Researcher: The target is a transporter protein, or possibly one domain of it, and the design is an 80-residue minibinder.

Target: MDRGIITISENGTVIMPTAPVWMTQQEMCDAFNVFGCDIRKAVRAIYKNMELLESDTMCYIRQDNGISYDVYSLEMVIAVAFKLRTKECMAFRKFVMGELYAASRKEPLYLFFSPAAYSRKGNNC

Starting binder: GREIADSDAEFYIPRDDGYRYVLIKVKGRPARIYRLPFDNSPTIDASKLEPVDEADVPFDPARWGDDDNLPDVDLPLLPQ

A model of the two together, with the target as the first chain:
């Protein structure tokens, strides 16, 4: 599975991938310049408070060696950025809001597919 | 070398260092800091782990606050 990984340059420029975003906790830690415990704490709080559902935003990838690892959807990456205060998180939140605003000004008269229609339904990606 | 899932370690990737630092709890031992070369691998290759003293890390290890316990990993050959 090709995974899209977001990176944020030192000047705050957000680099969006062409592939669908699915990021590990380590990749979020690197992008947002935080410790792994910060990511883990944020993800736990989001699920505990039912802000997002695991079934919609997390899956795991099985490697040939039998090890699985968790990856998180764009929705979770965005939600985590709103819980953290690094300059990278601030830059990413500003980028997301700008993209949302630009899309709304283009009038969403195009066909928008519900995420549920193409959802990842299981633990496998 | 045995792989370790990222959910089984605490970790930090300092800017401009070239290493990924991990805190791992080996079964029957206190937690220990290791490092390995940073790459895009989603898992930790235990054969590449090098133990690191707290005094030698390029960050404040007190920042590794622990709001849950690390799970034990079964890697008795990992250096102490």
């Amino acid at each position: 599975m090709d995974r899209g990984i977001i990176t944020i340059s030192e000047n705050g420029t957000v680099i969006m991938p062409t592939a669908p975003v699915w990021m590990t906790q380590q990749e979020m830690c690197d992008a947002f310049n935080v410790f792994g415990c910060d990511i883990r704490k944020a993800v736990r709080a989001i699920y505990k408070n039912m802000e997002l559902l695991e079934s919609d935003t997390m899956c795991y990838i099985r490697q040939d060696n039998g090890i699985s690892y968790d990856v998180y959807s764009l929705e979770m990456v965005i939600a985590v950025a709103f819980k953290l205060r690094t300059k990278e998180c601030m830059a990413f939140r500003k980028f997301v809001m700008g993209e949302l605003y630009a899309a709304s000004r283009k009038e969403p008269l195009y066909l928008f597919f519900s995420p549920a229609a193409y959802s990842r339904k299981g633990n496998n990606c | 070398g045995r792989e370790i899932a990222d959910s089984d370690a605490e970790f930090y990737i300092p800017r401009d260092d070239g290493y990924r630092y991990v805190l791992i709890k080996v079964k029957g031992r206190p937690a220990r800091i290791y490092r390995l070369p940073f790459d895009n691998s989603p898992t930790i290759d235990a054969s590449k782990l090098e133990p690191v003293d707290e005094a030698d890390v390029p960050f404040d290890p007190a920042r590794w606050g622990d709001d849950d316990n690390l799970p034990d990993v079964d890697l008795p050959l990992l250096p102490q």

Where does the binder sit?

Modeller: Mainly on the target's helical stretches around Gln26, Asp30 and Arg40, and on the loop between them that carries Phe35. Every structure and outcome here comes from prediction, and none is measured.

Researcher: What happens on changing the binder's arginine 63 to glutamine?

Modeller: Arg63 rests against target Phe35. The mutation is predicted to be harmless but brings no gain, so the starting design remains the baseline, the best so far. Gln63 also rests on the ring, suggesting that this contact needs no positive charge.

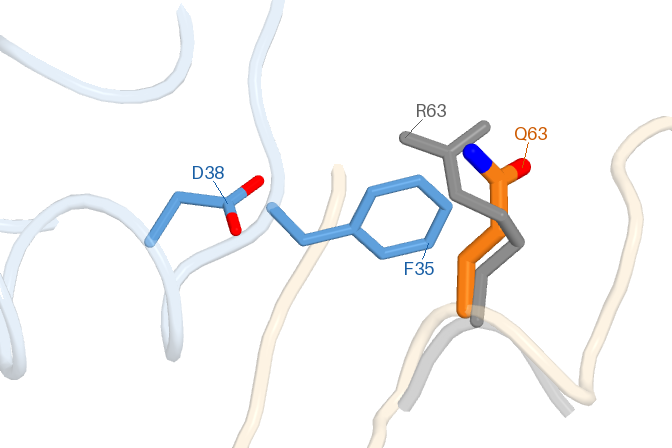
Arginine 63 to glutamine, with the old side chain gray, the new one orange, and target Phe35 and Asp38 blue. Only one of the repeated predictions is pictured each time, with dashes for its possible hydrogen bonds; the discussion ignores those that don't recur across predictions.

Researcher: And asparagine 69 to aspartate?

Modeller: Asn69 sits in a binder loop with no lasting hold on the target. The variant outperforms the baseline in silico and replaces it. Asp69 has no stable partner either, so the contacts leave the gain unexplained.

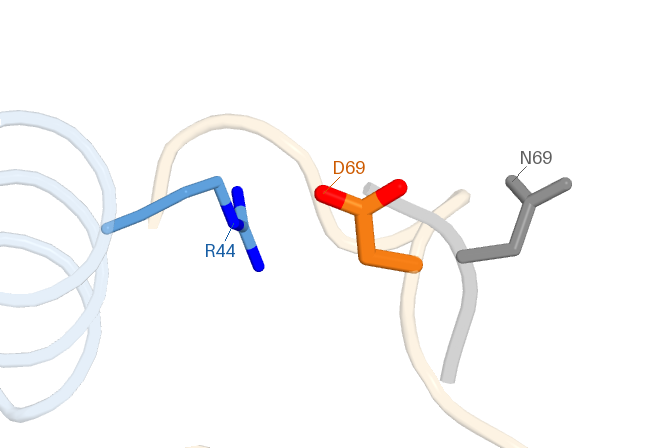
Asparagine 69 to aspartate, shown with target Arg44.

Researcher: What about phenylalanine 38 to lysine?

Modeller: This loop phenylalanine lies against target Asp30. The mutation is predicted to improve binding and is carried forward. Lys38 forms a salt bridge with Asp30, and a positive amine probably suits that carboxylate better than a nonpolar ring does. Elsewhere, binder Asp6 gains a hydrogen bond to the backbone of target Gln26, while binder Phe11 loses some packing.

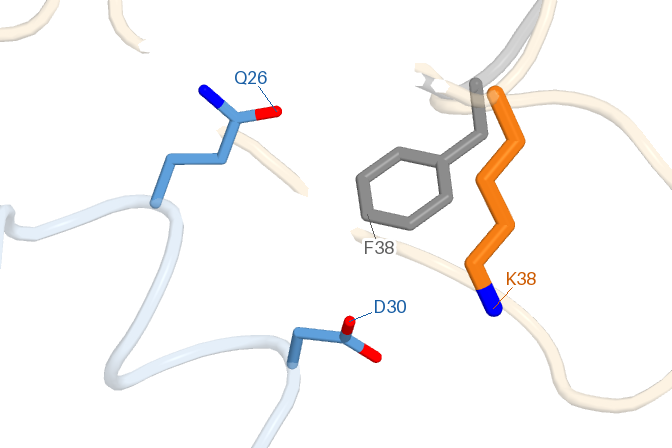
Phenylalanine 38 to lysine, with target Gln26 and Asp30.

Researcher: How about phenylalanine 11 to tyrosine, together with proline 42 to glycine?

Modeller: Phe11, on the binder's first strand, touches target Gln26 and shares a backbone hydrogen bond with target Gly36. Pro42, in a loop, leans on target Tyr69. By the model, this variant is far less likely to bind, and the baseline stands. It cannot be placed reliably on the target, so there are no new contacts to interpret. The added hydroxyl might crowd the strand, or glycine might loosen the loop.

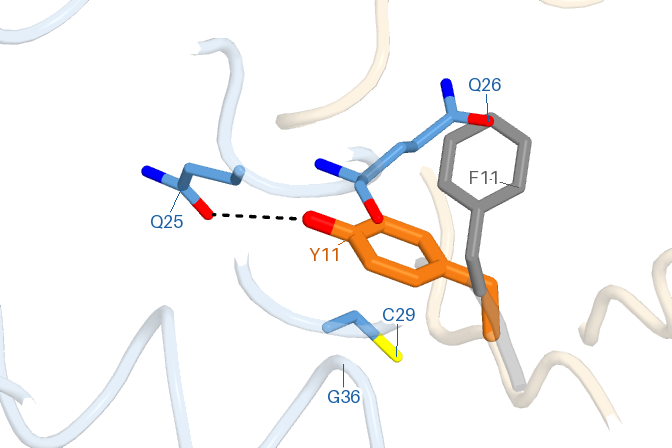
Phenylalanine 11 to tyrosine, with target Gln25, Gln26, Cys29 and Gly36.

Researcher: Glutamate 10 to tyrosine, with leucine 70 to glutamine?

Modeller: The binder's Glu10, on that same strand, lies over target Gly36 and Cys37, hydrogen bonds to the Cys37 backbone and forms a salt bridge with target Arg40. Leu70, in a loop, only grazes that arginine. The pair underperforms badly in silico and is dropped. No trustworthy binding arrangement emerges. A bulky ring may fit poorly where glutamate lies, though the loop mutation could also contribute.

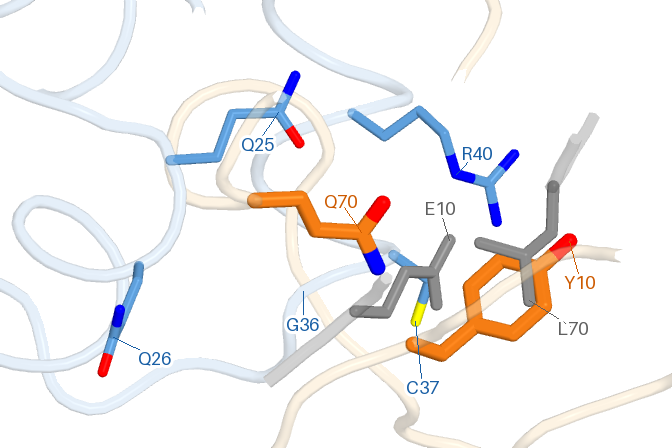
Glutamate 10 to tyrosine and leucine 70 to glutamine, overlaid on the earlier design's pose, with target Gly36, Cys37 and Arg40.

Researcher: And glutamate 10 to glycine, with isoleucine 13 to valine?

Modeller: Glu10 has the contacts just described, and Ile13, in the loop after the strand, presses on target Asp30. Together the mutations are predicted to impair binding, so neither stays. Gly10 hardly reaches target Arg40, and Val13 only brushes target Asp30 and Asn33. Binder Arg15 also loses its bonds to Asp30, although binder Phe11 regains packing. Both side chains shrink, so lost contact at either could explain the result.

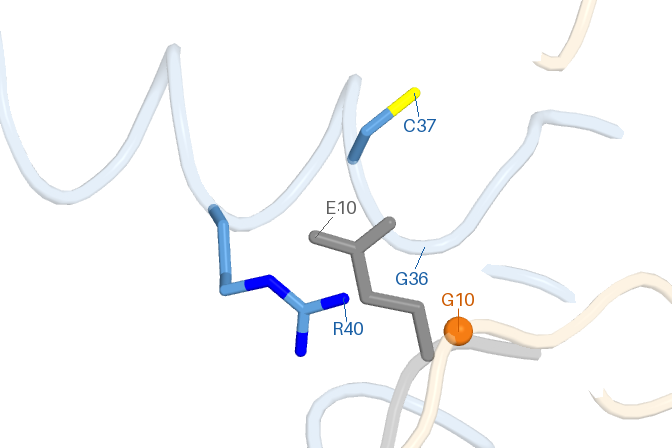
Glutamate 10 to glycine, with target Gly36, Cys37 and Arg40.

Researcher: What of arginine 15 to lysine, plus phenylalanine 59 to valine?

Modeller: Both sit in loops. Arg15 forms salt bridges with target Asp30 and Glu88, hydrogen bonds to the Asp30 backbone and touches target Asn33. Phe59 meets target Phe35. The combination is predicted to be very harmful and is set aside. Lys15 keeps Glu88 and Asn33 but loses Asp30, Val59 still meets Phe35, and binder Tyr12 slips off target Val34. Lysine may be unable to span partners as arginine's broad guanidinium does, but the smaller valine could share the blame.

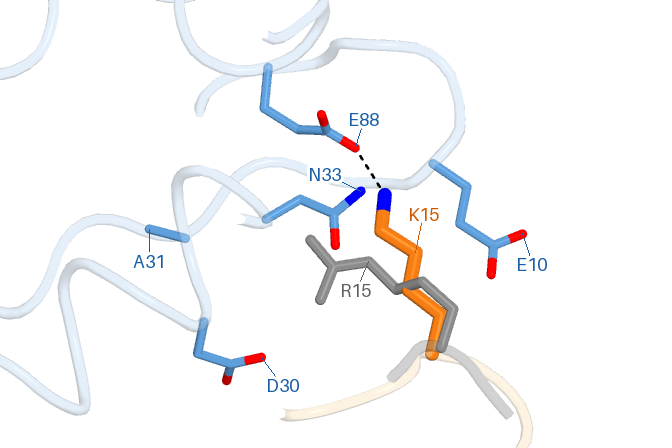
Arginine 15 to lysine, with target Asp30, Asn33 and Glu88.

Researcher: Phenylalanine 11 to arginine, with phenylalanine 59 to tryptophan?

Modeller: In the baseline, Phe11 contacts target Gln26 and Gly36, and Phe59 contacts target Phe35. This variant greatly underperforms in silico, leaving the baseline unchanged. Its position on the target is uncertain. Both replacements reach farther, so crowding is plausible, but their effects cannot be separated.

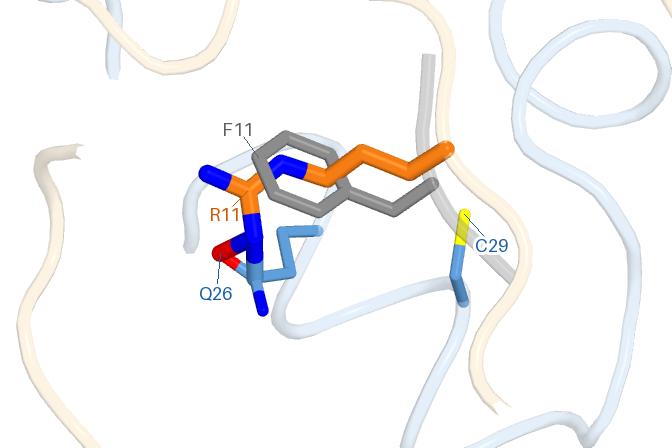
Phenylalanine 11 to arginine, with target Gln26 and Cys29.

Researcher: What does proline 42 to tryptophan do?

Modeller: Pro42 sits against target Tyr69. The model makes this variant less likely to bind, so proline stays. Trp42 leaves Tyr69 for target Gln26, Glu27 and Asp30, with a backbone hydrogen bond to Gln26. Meanwhile binder Arg20 and Ser41 lose contacts with Gln26. The large ring seems to disturb its neighbours more than its own contacts can repay.

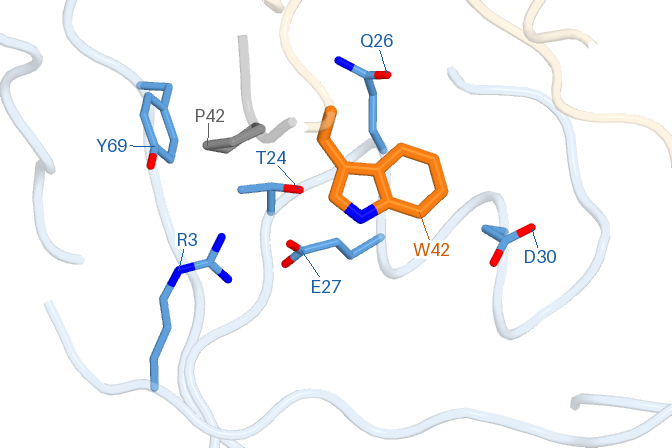
Proline 42 to tryptophan, with target Gln26, Glu27, Asp30 and Tyr69.

Researcher: And aspartate 6 to alanine, alongside arginine 63 to aspartate?

Modeller: From its loop, Asp6 hydrogen bonds to target Thr24 and the backbone of target Gln25 and Gln26. Arg63 lies on target Phe35. The pair is predicted to be harmful and is not kept. Ala6 makes no persistent contact, Asp63 still touches Phe35, and binder Arg15 trades target Asp30 for the backbones of target Ile8 and Ala31. Aspartate suits the exposed amides at the start of a helix, so losing it may matter, as may the charge reversal at 63.

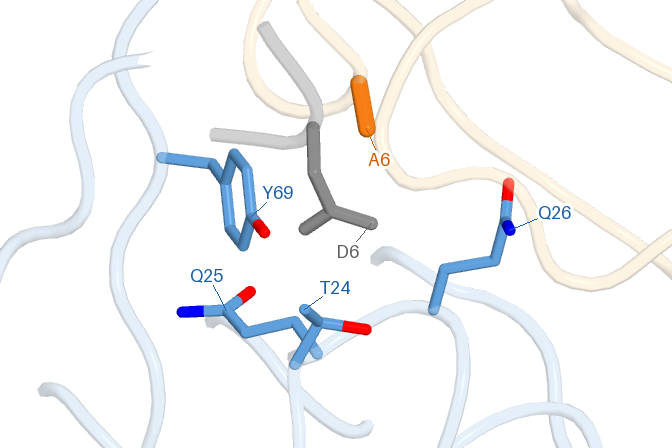
Aspartate 6 to alanine, with target Thr24, Gln25 and Gln26.

Researcher: How about phenylalanine 11 to serine, with arginine 20 to threonine?

Modeller: Both original residues touch target Gln26, and Arg20, on the binder's second strand, hydrogen bonds to it. This variant is more likely to bind, by the model, and becomes the baseline. Ser11 keeps the backbone bond to target Gly36 and now hydrogen bonds to Gln26, which Thr20 scarcely reaches. A polar partner at 11 may suit that amide, though this pair alone cannot assign the credit.

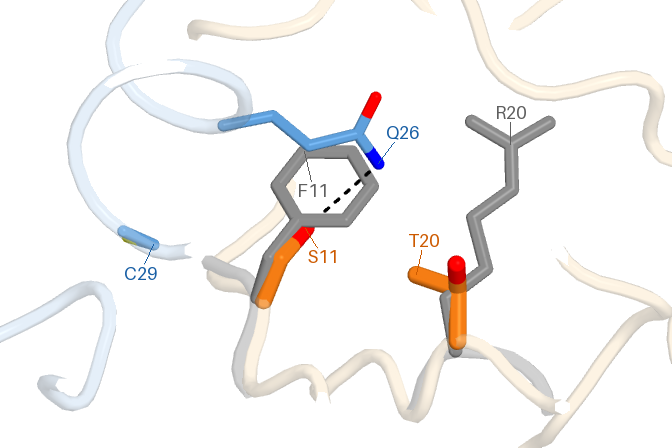
Phenylalanine 11 to serine and arginine 20 to threonine, with target Gln26 and Cys29.

Researcher: Then what about serine 11 to phenylalanine, keeping Thr20?

Modeller: Ser11 bonds to target Gln26 and Gly36. Restoring the ring is predicted to impair binding, so serine remains. Phe11 keeps the backbone bond and lies against target Gln26 and Cys29, but the hydrogen bond to Gln26 goes. This isolates position 11, where the polar contact appears to be worth more than extra packing.

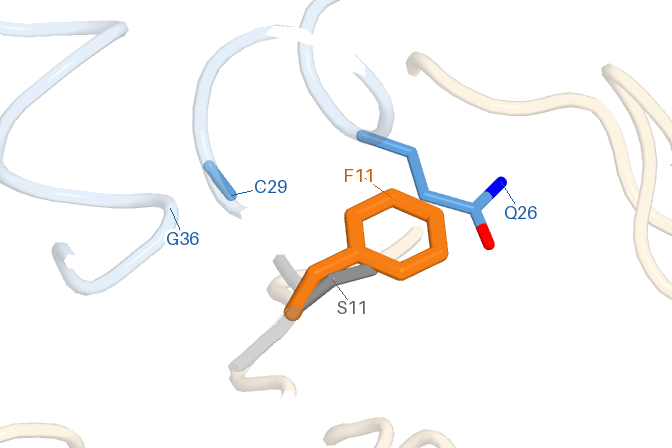
Serine 11 to phenylalanine, with target Gln26, Cys29 and Gly36.

Researcher: Glutamate 10 to leucine?

Modeller: Binder Glu10 covers target Gly36 and Cys37 and pairs with target Arg40. The variant performs about level with the baseline in silico, and glutamate is retained. Leu10 lies against the same residues without a salt bridge, and binder Asp69 gains a backbone hydrogen bond to Arg40. The charge at 10 therefore looks dispensable when a medium-sized side chain fills the space.

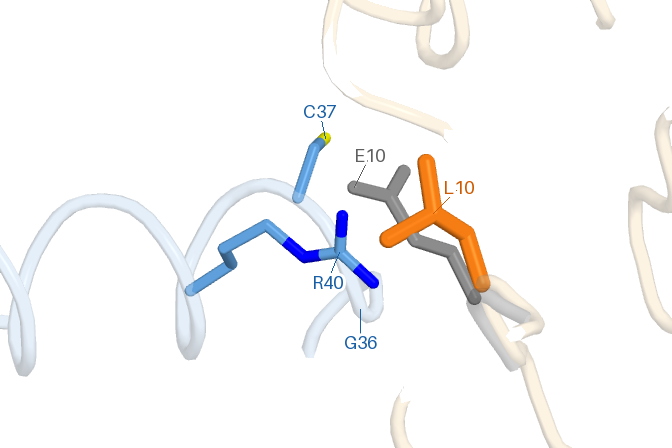
Glutamate 10 to leucine, with target Gly36, Cys37 and Arg40.

Researcher: What about glutamate 3 to histidine, with tryptophan 64 to phenylalanine?

Modeller: Both are loop residues. Glu3 skims target Asn65 and Ile67, while Trp64 rests on target Phe35. The pair is predicted to be helpful and joins the baseline. His3 and Phe64 keep much the same contacts, while binder Asp6 gains a hydrogen bond to target Thr24, and binder Tyr12 to target Asn33. A smaller ring may let the interface settle, but either mutation could be responsible.

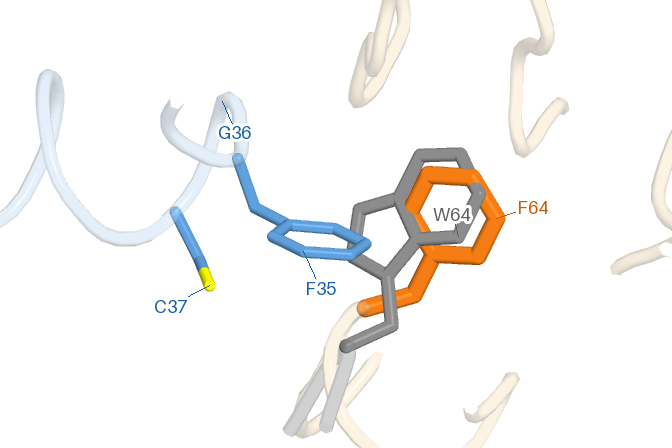
Tryptophan 64 to phenylalanine, with target Phe35, Gly36 and Cys37.

Researcher: And serine 11 to glutamine?

Modeller: Ser11 still bonds to target Gln26 and Gly36. Predicted binding is essentially unchanged, so the baseline keeps serine. Gln11 preserves those bonds, adds a hydrogen bond to target Gln25 and touches target Cys29. A longer neutral, polar side chain apparently fits, but its added contacts bring no clear advantage.

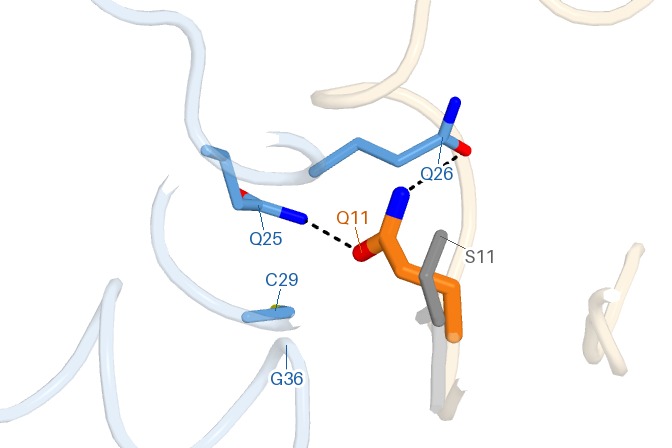
Serine 11 to glutamine, with target Gln25, Gln26, Cys29 and Gly36.

Researcher: Serine 7 to glycine, with aspartate 60 to valine?

Modeller: These loop residues make only glancing contact, Ser7 with target Gln25 and Asp60 with target Phe35. The mutations are predicted to impair binding severely and are discarded. The model finds no dependable placement, which such light contacts do not explain. Either residue might help shape its own loop.

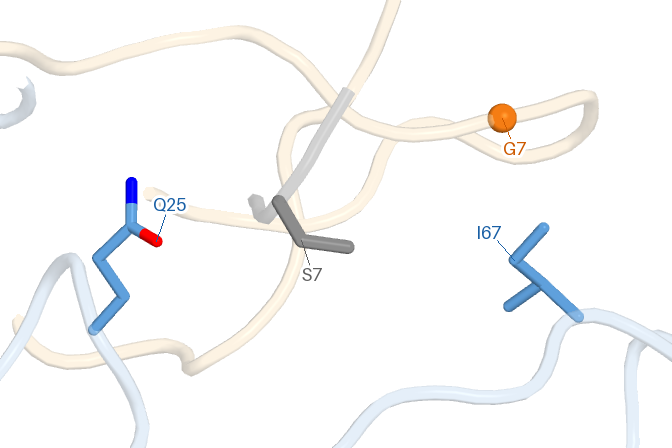
Serine 7 to glycine, overlaid on the earlier design's pose, with target Gln25 and Ile67.

Researcher: Which design comes out best overall?

Modeller: The one carrying His3, Ser11, Thr20, Lys38, Phe64 and Asp69. It far outperforms the start in silico, and its interface is predicted with confidence. In this complex, binder Asp69 forms a salt bridge with target Arg44, a possible reason for its earlier benefit.

Its sequence: GRHIADSDAESYIPRDDGYTYVLIKVKGRPARIYRLPKDNSPTIDASKLEPVDEADVPFDPARFGDDDDLPDVDLPLLPQ

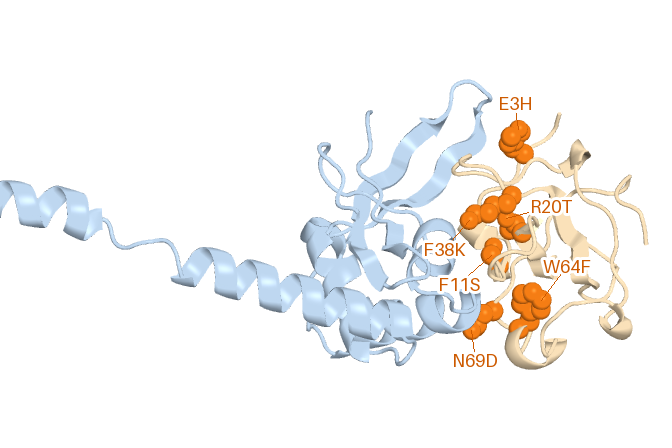
The whole final complex, with the target pale blue, the binder pale orange and side chains that differ from the start as orange spheres.

Researcher: So what does this target want from a binder?

Modeller: The predictions favor a strand that bonds to the backbone of target Gly36, with glutamate or leucine at binder position 10 and a neutral hydrogen bonder, serine or glutamine, at 11 facing target Gln26. Around it they favor complementary polar groups: binder Asp6 at the helix start by target Thr24, binder Arg15 and Lys38 at target Asp30, and binder Asp69 near target Arg44. The binder's Tyr12, Phe59 and Phe64 supply rings around target Phe35, and its Pro42 covers target Tyr69.

They disfavor phenylalanine at binder position 11 and tryptophan at 42. Other warnings come only from paired mutations and are less certain, chiefly glycine or tyrosine at 10, tyrosine or arginine at 11, glycine at 7 or 42, and replacing the binder's Asp6, Arg15, Phe59 or Asp60.